# Design review: a minibinder against the toxin RelE

The target was RelE, the toxin of an addiction module from an unclassified Chloroflexota bacterium; the sequence used may be one domain of the protein.

Target sequence: MSYNIKISRKAEKEIAHLPSKIRRQVVEKILSLENNPYSQDIKQLKGEKDAYRVDSGEYRILFYLDNQVKEVTIFRVKHRRDVYRNL

The site was mostly helical, spanning the target's R9 to E34, and also took in a strand (I5 to I7) and the loop residue S8. It mixed charged side chains with nonpolar ones such as I15, A16, V27 and L31.

Starting binder, 92 residues: NLAEEILKFIKKLASKNVKPDNISFDEDGNFYFFVFRFDDDDDDDDDDYVFVYISPKGPVRILVSEDSNNKKAKEFLKKLKKAIEKVKKKAQ

Predicted starting complex, target first:
């Protein structure tokens, strides 16, 4: 079962500023969510309905899951150290 | 073939007023990643980015930015998405 991937403007800017190797790894992890997000090692974010996290090395990929329309919306891509500062 | 045609078209679209800010690729041709930066000096906000990821080997996978508030980026995305669909139809 396939999910449609959307990436927010903020997440796009964050991805664009990643070093090239890391950016590729992050995008490949994002694309892996197409097949079945639940088959990945995702973690639900505390206090956020329908918000999840998956990791790519030192980076956190934060996304919303909408199972009714089979849609994944990436809303942040952050280094785990930066998550402490903004969240 | 399909990936090469898409890459040609992206280069043609990018050559005018929009140059890729960053291009990365695997030397063996397993992926291509273009990042285009659109200047938003008009609004004095953060720049908008459009990226295109292409994995041309095996099942072809393409990830393209969905939308943008930047007027130039919206126009670029519209042309890019239209061109990708044309190339996909020719390659079937």
């Amino acid at each position: 079962m396939s999910y449609n991937i959307k990436i927010s403007r903020k997440a796009e800017k964050e991805i664009a500023h990643l070093p090239s190797k890391i950016r590729r790894q992050v995008v490949e992890k994002i694309l892996s969510l197409e097949n079945n997000p639940y088959s990945q090692d995702i973690k639900q974010l505390k206090g956020e309905k329908d918000a999840y996290r998956v990791d790519s090395g030192e980076y956190r990929i934060l996304f919303y899951l909408d199972n009714q329309v089979k849609e994944v919306t990436i809303f942040r891509v952050k280094h785990r150290r930066d998550v402490y500062r903004n969240l | 073939n399909l990936a090469e045609e898409i890459l040609k078209f992206i280069k043609k679209l990018a050559s005018k007023n929009v140059k890729p800010d960053n291009i990365s690729f695997d030397e063996d041709g397993n992926f291509y990643f273009f990042v285009f930066r659109f200047d938003d000096d008009d609004d004095d906000d953060d720049d908008d980015y459009v990226f295109v990821y292409i994995s041309p080997k095996g099942p072809v996978r393409i990830l393209v930015s969905e939308d943008s508030n930047n007027k130039k980026a919206k126009e670029f995305l519209k042309k890019l998405k239209k061109a990708i669909e044309k190339v996909k139809k020719k390659a079937q």

All structures and binding outcomes here were predicted from modelled complexes, not measured. Each mutant was made from the running best and compared with it. At the outset that was the starting binder, which could not be placed on the target with confidence.

## The binder's strands and neighbouring loops

The first mutant combined D47E, D48R and F51K in the binder's third strand, and the predicted verdict was that binding worsened. The substitutions lengthened one acid, reversed the charge of another and replaced an aromatic ring with lysine. Neither parent nor mutant had a reliable placement, so contacts could not explain the difference. The starting binder was kept.

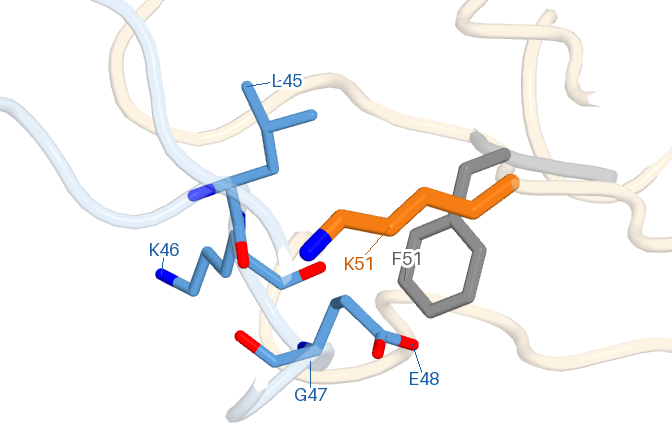
F51K with the old binder laid onto the new pose, showing the old side chain in gray, the new in orange and target residues L45, K46, G47 and E48 in blue. Here and below, any dashes link polar atoms that lie close in one sampled model; only those that persist from model to model count as bonds in the text.

The Y49K mutant, altered in the same strand, was predicted to be a weaker binder than the running best. A flexible, positively charged side chain replaced a broad ring that can cover nonpolar surface. The complex remained too uncertain to show whether that was the cause, and the tyrosine stayed.

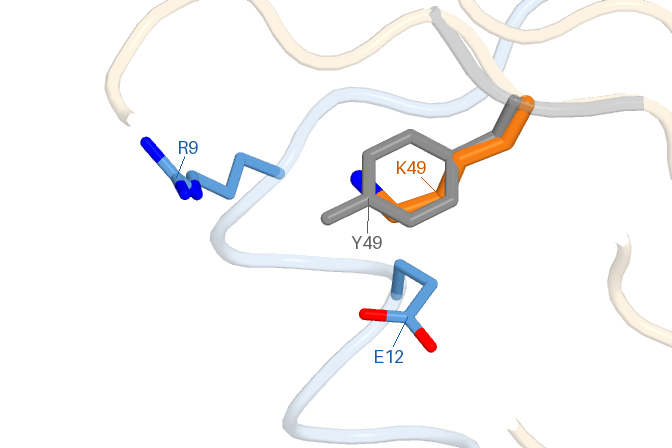
Y49K with the old binder laid onto the new pose, beside target R9 and E12.

After N22M in a loop, F51L in the third strand and L63N in the fourth, modelled binding moved downward. These made the loop more hydrophobic, removed a ring and put a polar amide in place of leucine. Again there was no trustworthy pose to interpret, and none of the three was carried forward.

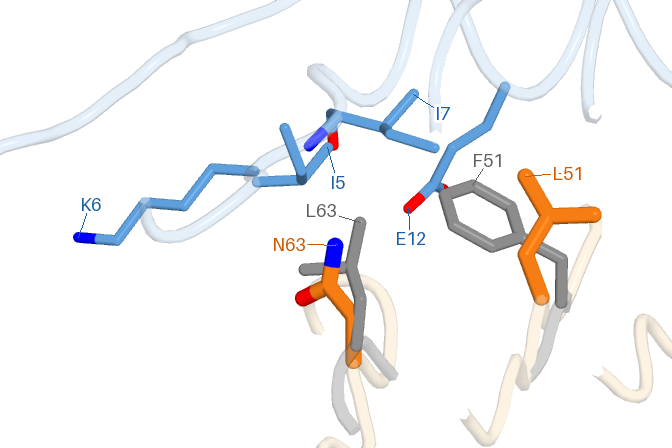
L63N and F51L with the old binder laid onto the new pose, near target I5, K6, I7 and E12.

For S24E in the first strand together with S55R in a loop, the predicted verdict was a large improvement. The binder now settled into a confident pose. Its E24 lay against the target's R24 and formed a salt bridge with it, while its R55 paired with the target's E28. Each short, neutral serine had given way to a longer side chain opposite in charge to its partner, which plausibly helped fix the orientation. Their separate shares were unknown, and the double mutant became the running best.

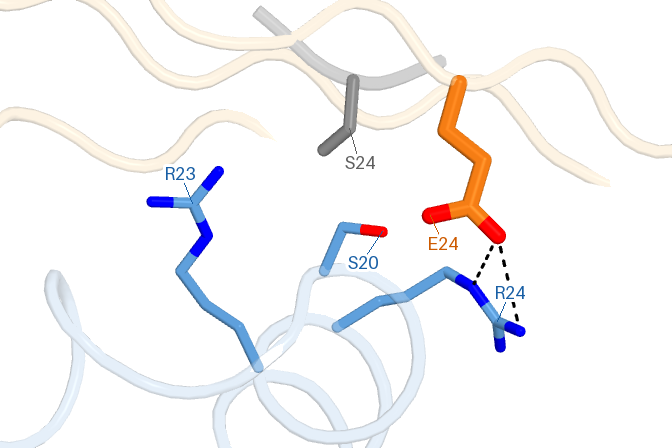
S24E beside target S20, R23 and R24.

## Around the target's E12

The mutant with the loop substitutions S65L and N70L was predicted to be a far weaker binder than the running best. The binder's S65 had hydrogen-bonded to the backbone of the target's I7, packed against the target's E12 and bonded to that residue through its own backbone. The binder's N70 had made no lasting contact. With the two leucines, the confident pose vanished. Leucine is bulkier than serine and has no hydroxyl, so position 65 was the likelier cause, though it was not tested alone. Both substitutions were dropped.

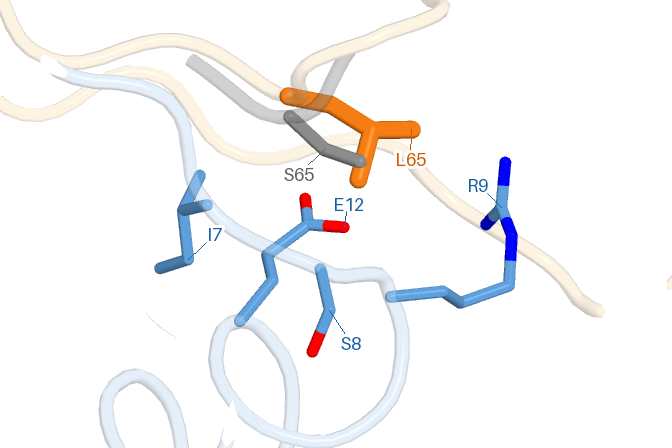
S65L beside target I7, S8, R9 and E12.

After D28K in the first strand, D47F in the third and A73K in the second helix, modelled binding moved upward. The binder's K73 formed a salt bridge with the target's E12, which alanine could not offer. Binder position 47 only grazed the target before and after, and position 28 made no steady contact. Elsewhere, the binder's S65 gained a hydrogen bond to the backbone of the target's R9, while its R55 lost the bridge to the target's E28, suggesting that pair was dispensable.

The new bridge and the removal of acids from a very acidic binder were both plausible contributors. All three substitutions were carried forward.

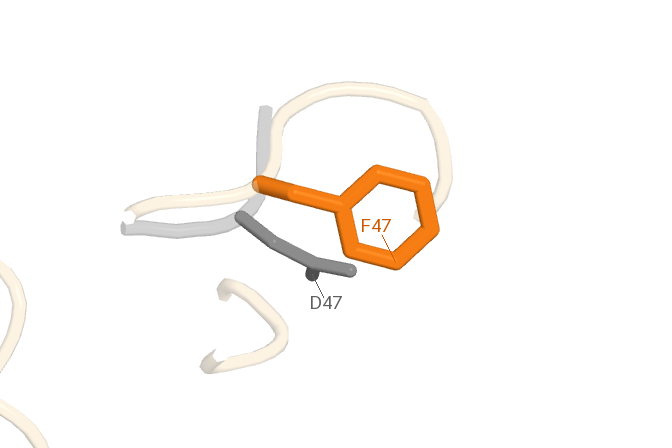
D47F, with no target residue near enough to be drawn.

## The sheet facing the target's helices

For V35L in the second strand, the predicted verdict was that binding held about steady. Valine and leucine both packed against the target's R23, whose long aliphatic stem can support a nonpolar neighbour. The extra carbon found no new partner, and the running best kept its valine.

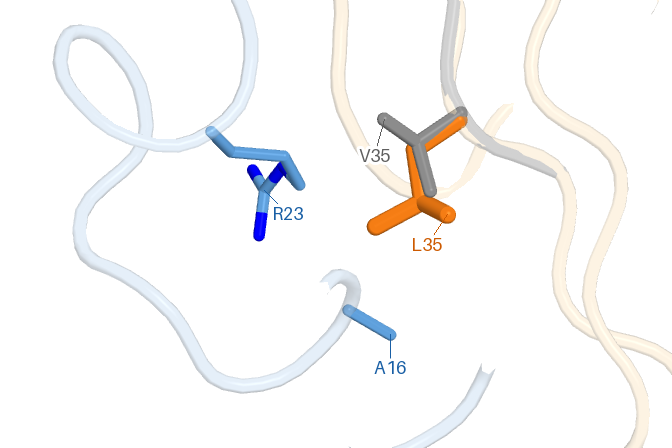
V35L beside target A16 and R23.

The mutant carrying F31V in the second strand and Y49H in the third was predicted to be a weaker binder than the running best. The binder's F31 had rested against the target's R24, and the shorter valine lost that contact. Histidine kept the tyrosine's backbone hydrogen bond to the target's E12 and its packing on the target's E12 and A16. The binder's E24 also gained contact with the target's S20. The lost ring contact was the visible cost, but the smaller, more polar histidine could equally have mattered. Neither substitution was kept.

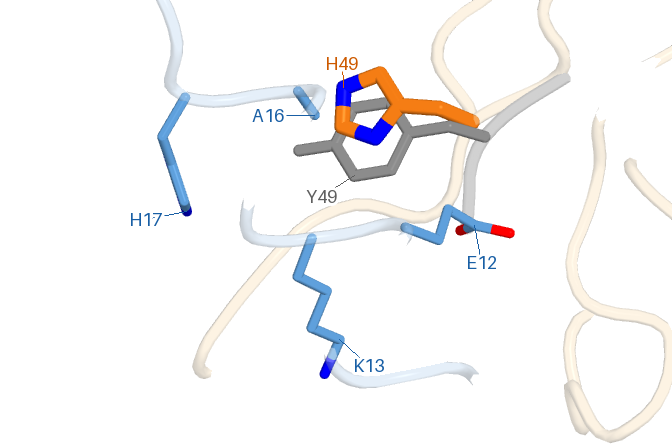
Y49H beside target E12, K13, A16 and H17.

After F33L alone, in the second strand, modelled binding moved upward. Leucine touched the same target residues as phenylalanine, R23, R24 and V27, but its surroundings rearranged. The binder's E24 switched its salt bridge from the target's R24 to R23. The binder's D26 took over the target's R24 with both packing and a salt bridge, and the binder's F31 lost touch with it. The smaller side chain may have let each arginine settle beside an acid of its own. This mutant became the running best.

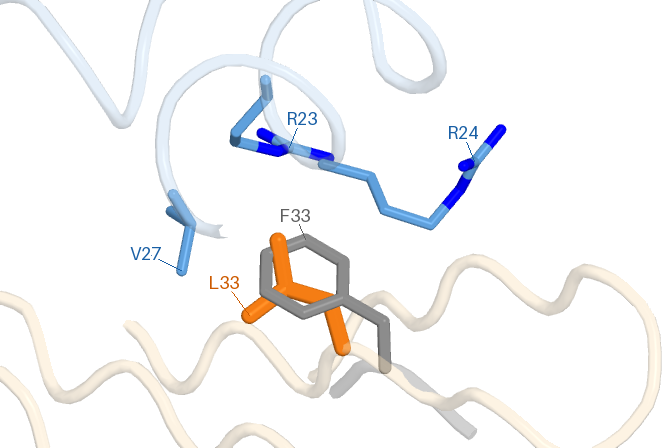
F33L beside target R23, R24 and V27.

For Y49A in the third strand, R61K in the fourth and K74V in the second helix, the predicted verdict was that binding worsened. Alanine retained the backbone bond and packing at the target's E12 but could not reach the target's K13 and A16, which the tyrosine had by then covered. The binder's K61 preserved the arginine's packing on the target's L31 and bridge to E34, and position 74 stayed out of contact.

The binder's D26 and K28 also let go of the target's R24, despite new packing by the binder's E24, F31 and F47. Truncating the tyrosine was a reasonable suspect, though not an isolated one, and the running best stood.

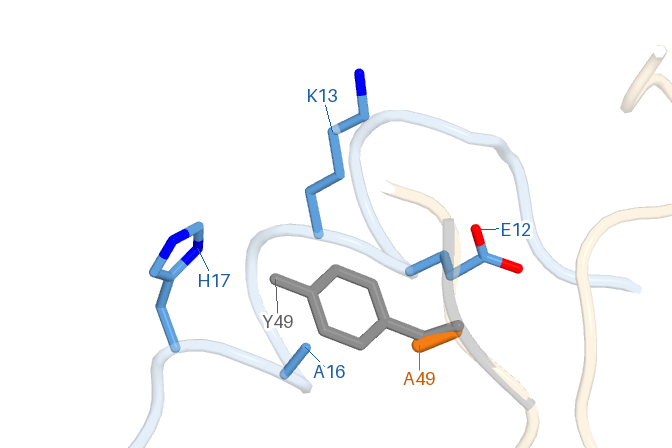
Y49A beside target E12, K13, A16 and H17.

The mutant combining E24F in the first strand with F47Y and Y49E in the third was predicted to be a far weaker binder than the running best. It no longer docked with confidence. Phenylalanine could not maintain the bridge from the binder's E24 to the target's R23, and glutamate at binder position 49 would have brought a negative charge close to the target's E12. Either could have been damaging, whereas the binder's F47 had been only marginally in contact. All three were discarded.

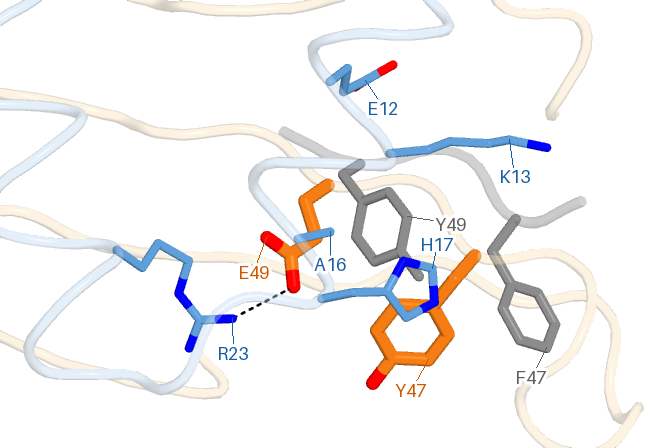
Y49E and F47Y near target E12, K13, A16, H17 and R23.

After L33I in the second strand and D46E in a loop, modelled binding moved downward. The binder's E46 kept the aspartate's salt bridge to the target's K13. Isoleucine, however, held only the target's V27, giving up R23 and R24, and the binder's L63 lost its own contact with that valine. Phenylalanine and leucine had both reached the arginines, so isoleucine's branching next to the backbone may have been the wrong shape here. The pair was not kept, and its two effects were not separated.

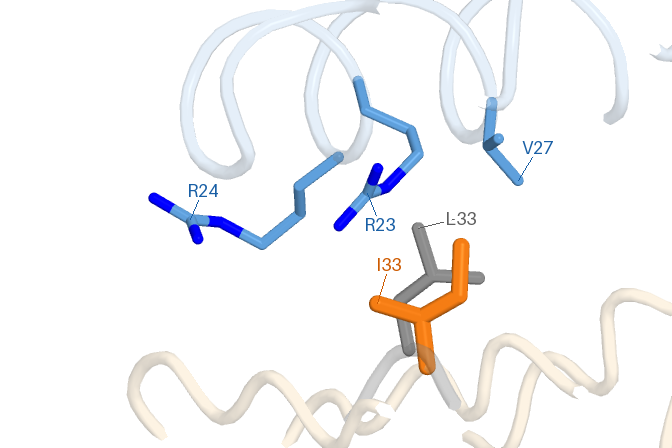
L33I beside target R23, R24 and V27.

## The binder's first helix and the interface margins

For F9A in the first helix, F31S in the second strand and V64Y in a loop, the predicted verdict was that binding improved. Binder positions 9 and 31 had no steady target contact before or after, and position 64 only skimmed the target's I7 and E12 with either side chain. Elsewhere, the binder's Y53 gained packing on the target's R24, its S65 regained a hydrogen bond to the backbone of the target's I7, and its L63 lost contact with the target's V27. The gain may therefore have come indirectly, through how the binder sat. All three substitutions entered the running best.

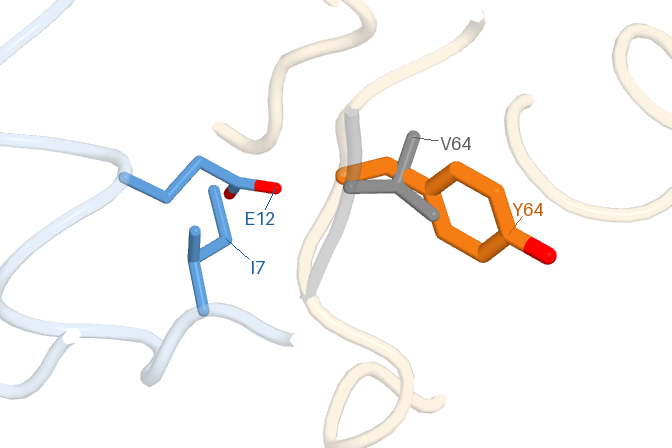
V64Y beside target I7 and E12.

The Y49H mutant, this time with no other substitution, was predicted to be a weaker binder than the running best. Histidine kept the backbone bond to the target's E12 and the packing on E12 and A16, but not the packing on the target's K13. The binder's K28 and Y53 also came away from the target's R24, while its E24 gained contact with the target's S20. The smaller ring apparently covered less of the helix without adding a bond in return. Tyrosine was retained.

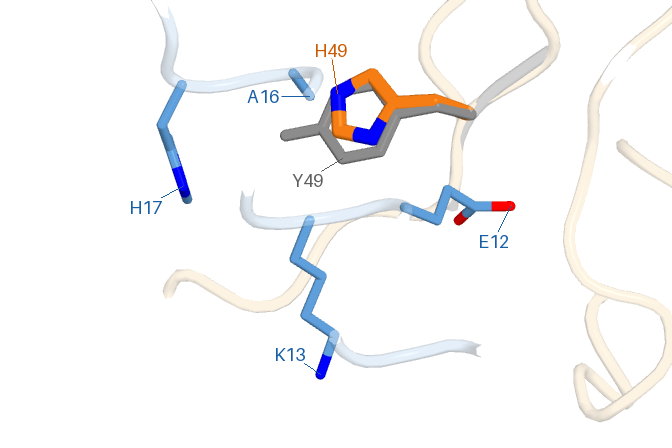
Y49H beside target E12, K13, A16 and H17.

After L7V in the first helix, modelled binding moved upward. Neither side chain made steady contact with the target. Even so, the binder's D26 gained a backbone hydrogen bond to the target's R24, and its Y49 gained a hydrogen bond to the target's H17. The binder's L33 stopped packing on the target's R23, as did its Y53 on the target's R24. A shift in the binder's internal packing was possible, but the contacts did not establish a cause. The substitution was carried forward.

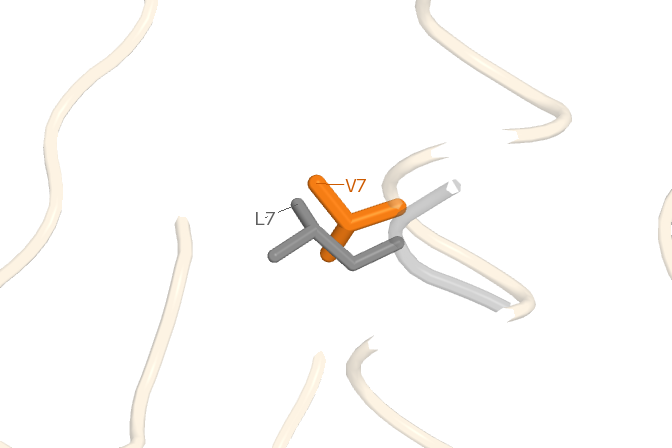
L7V, with no target residue near enough to be drawn.

## The loop at the target's strand and other polar contacts

For Y64W, S65T and E66A, consecutive substitutions in one loop, the predicted verdict was that binding worsened. Binder positions 64 and 66 were peripheral before and after. The binder's S65 had hydrogen-bonded to the backbone of the target's I7 and R9; threonine lost both bonds and the packing on I7, while keeping the packing on R9 and E12 and the backbone bond to E12. As in the leucine mutant, extra bulk may have been a poor fit, here even with a hydroxyl available. The neighbouring substitutions could also have moved the loop, and all three were dropped.

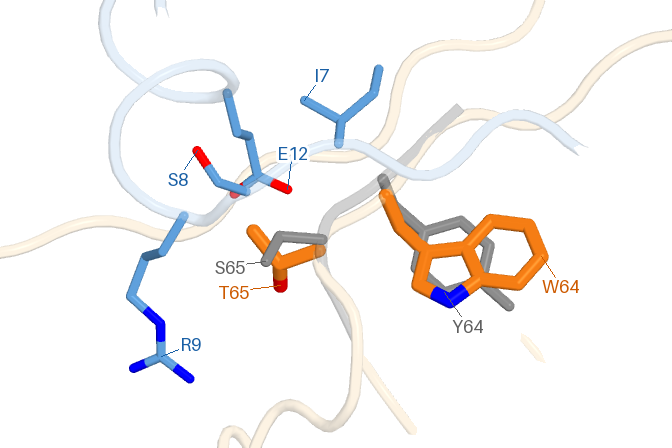
S65T and Y64W beside target I7, S8, R9 and E12.

The Y49N mutant was predicted to be about level with the running best in binding. Asparagine lost the tyrosine's packing on the target's K13 and its bond to H17, but kept the contacts with the target's E12 and A16 and added a side-chain hydrogen bond to E12. The acidic loop also rearranged: the binder's D46 traded its bridges to the target's R9 and K13 for a bond to H17, while the binder's D40 and the backbone of its F47 engaged the target's K13. These gains may have supplied the compensation that histidine lacked. The running best kept Y49.

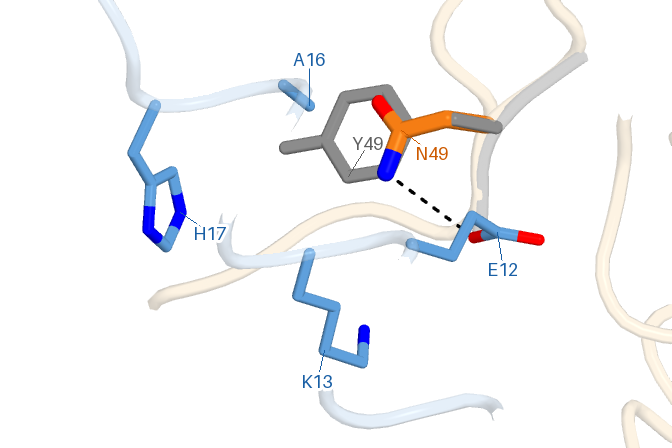
Y49N beside target E12, K13, A16 and H17.

After E27Q in the first strand, modelled binding moved neither clearly up nor down. The binder's glutamate had only brushed the target's R24, and glutamine made no steady contact. The charge apparently contributed little from that position, and the substitution was not adopted.

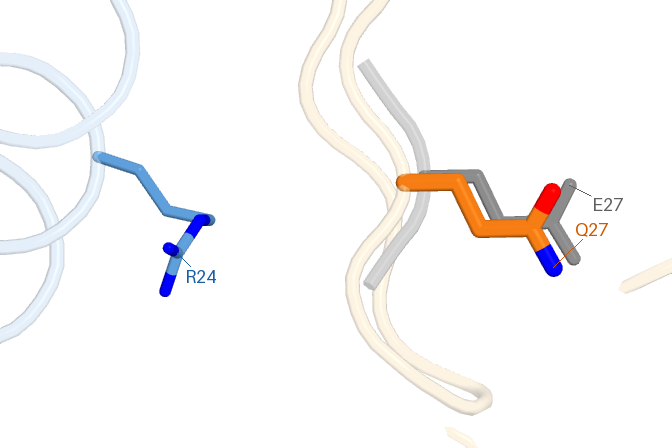
E27Q beside target R24.

## What the target favored

The best design overall was the running best after L7V. It also carried F9A, S24E, D28K, F31S, F33L, D47F, S55R, V64Y and A73K, had a confident modelled interface and was predicted to bind far better than the start.

Final binder: NLAEEIVKAIKKLASKNVKPDNIEFDEKGNSYLFVFRFDDDDDDDDFDYVFVYIRPKGPVRILYSEDSNNKKKKEFLKKLKKAIEKVKKKAQ

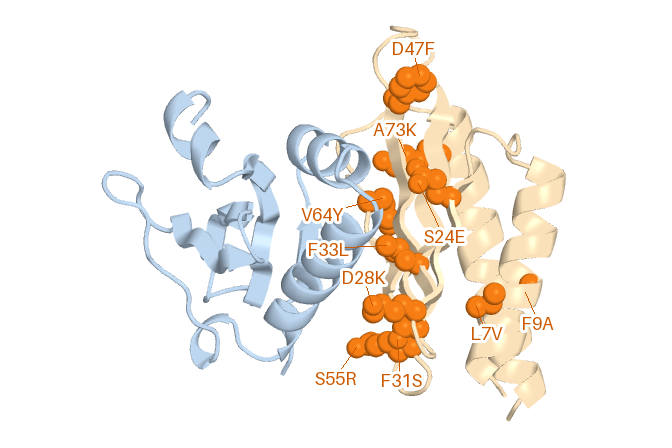
The whole final complex, with the target in pale blue, the binder in pale orange and side chains that differ from the start as orange spheres.

The predictions favored a nonpolar sheet face bordered by complementary charges. At the binder's position 33, leucine did better than phenylalanine and packed on the target's R24 and V27, while valine or leucine served at 35 against the target's R23. The binder's F51 covered the target's E12, I15 and A16, its L63 met the target's I7, and its Y53 lay on the target's L31 and bonded to E28, although none of these three was varied alone.

Around that face, the favored design placed acids at binder positions 24 and 26 for the target's R23 and R24, and at 46 and 48 for the target's R9 and K13. Basic residues at binder positions 61 and 73 answered the target's E34 and E12. The predictions also favored a small serine at binder position 65, bonding to the target's backbone, and tyrosine at 49, where asparagine was the only substitute to hold level.

They argued against histidine or lysine at binder position 49. Less certainly, because these came in combinations, they disfavored alanine or glutamate there, isoleucine at 33, larger residues at 65 and loss of the acid at 24. Positions away from the target also deserved attention, since L7V improved predicted binding without any steady contact of its own.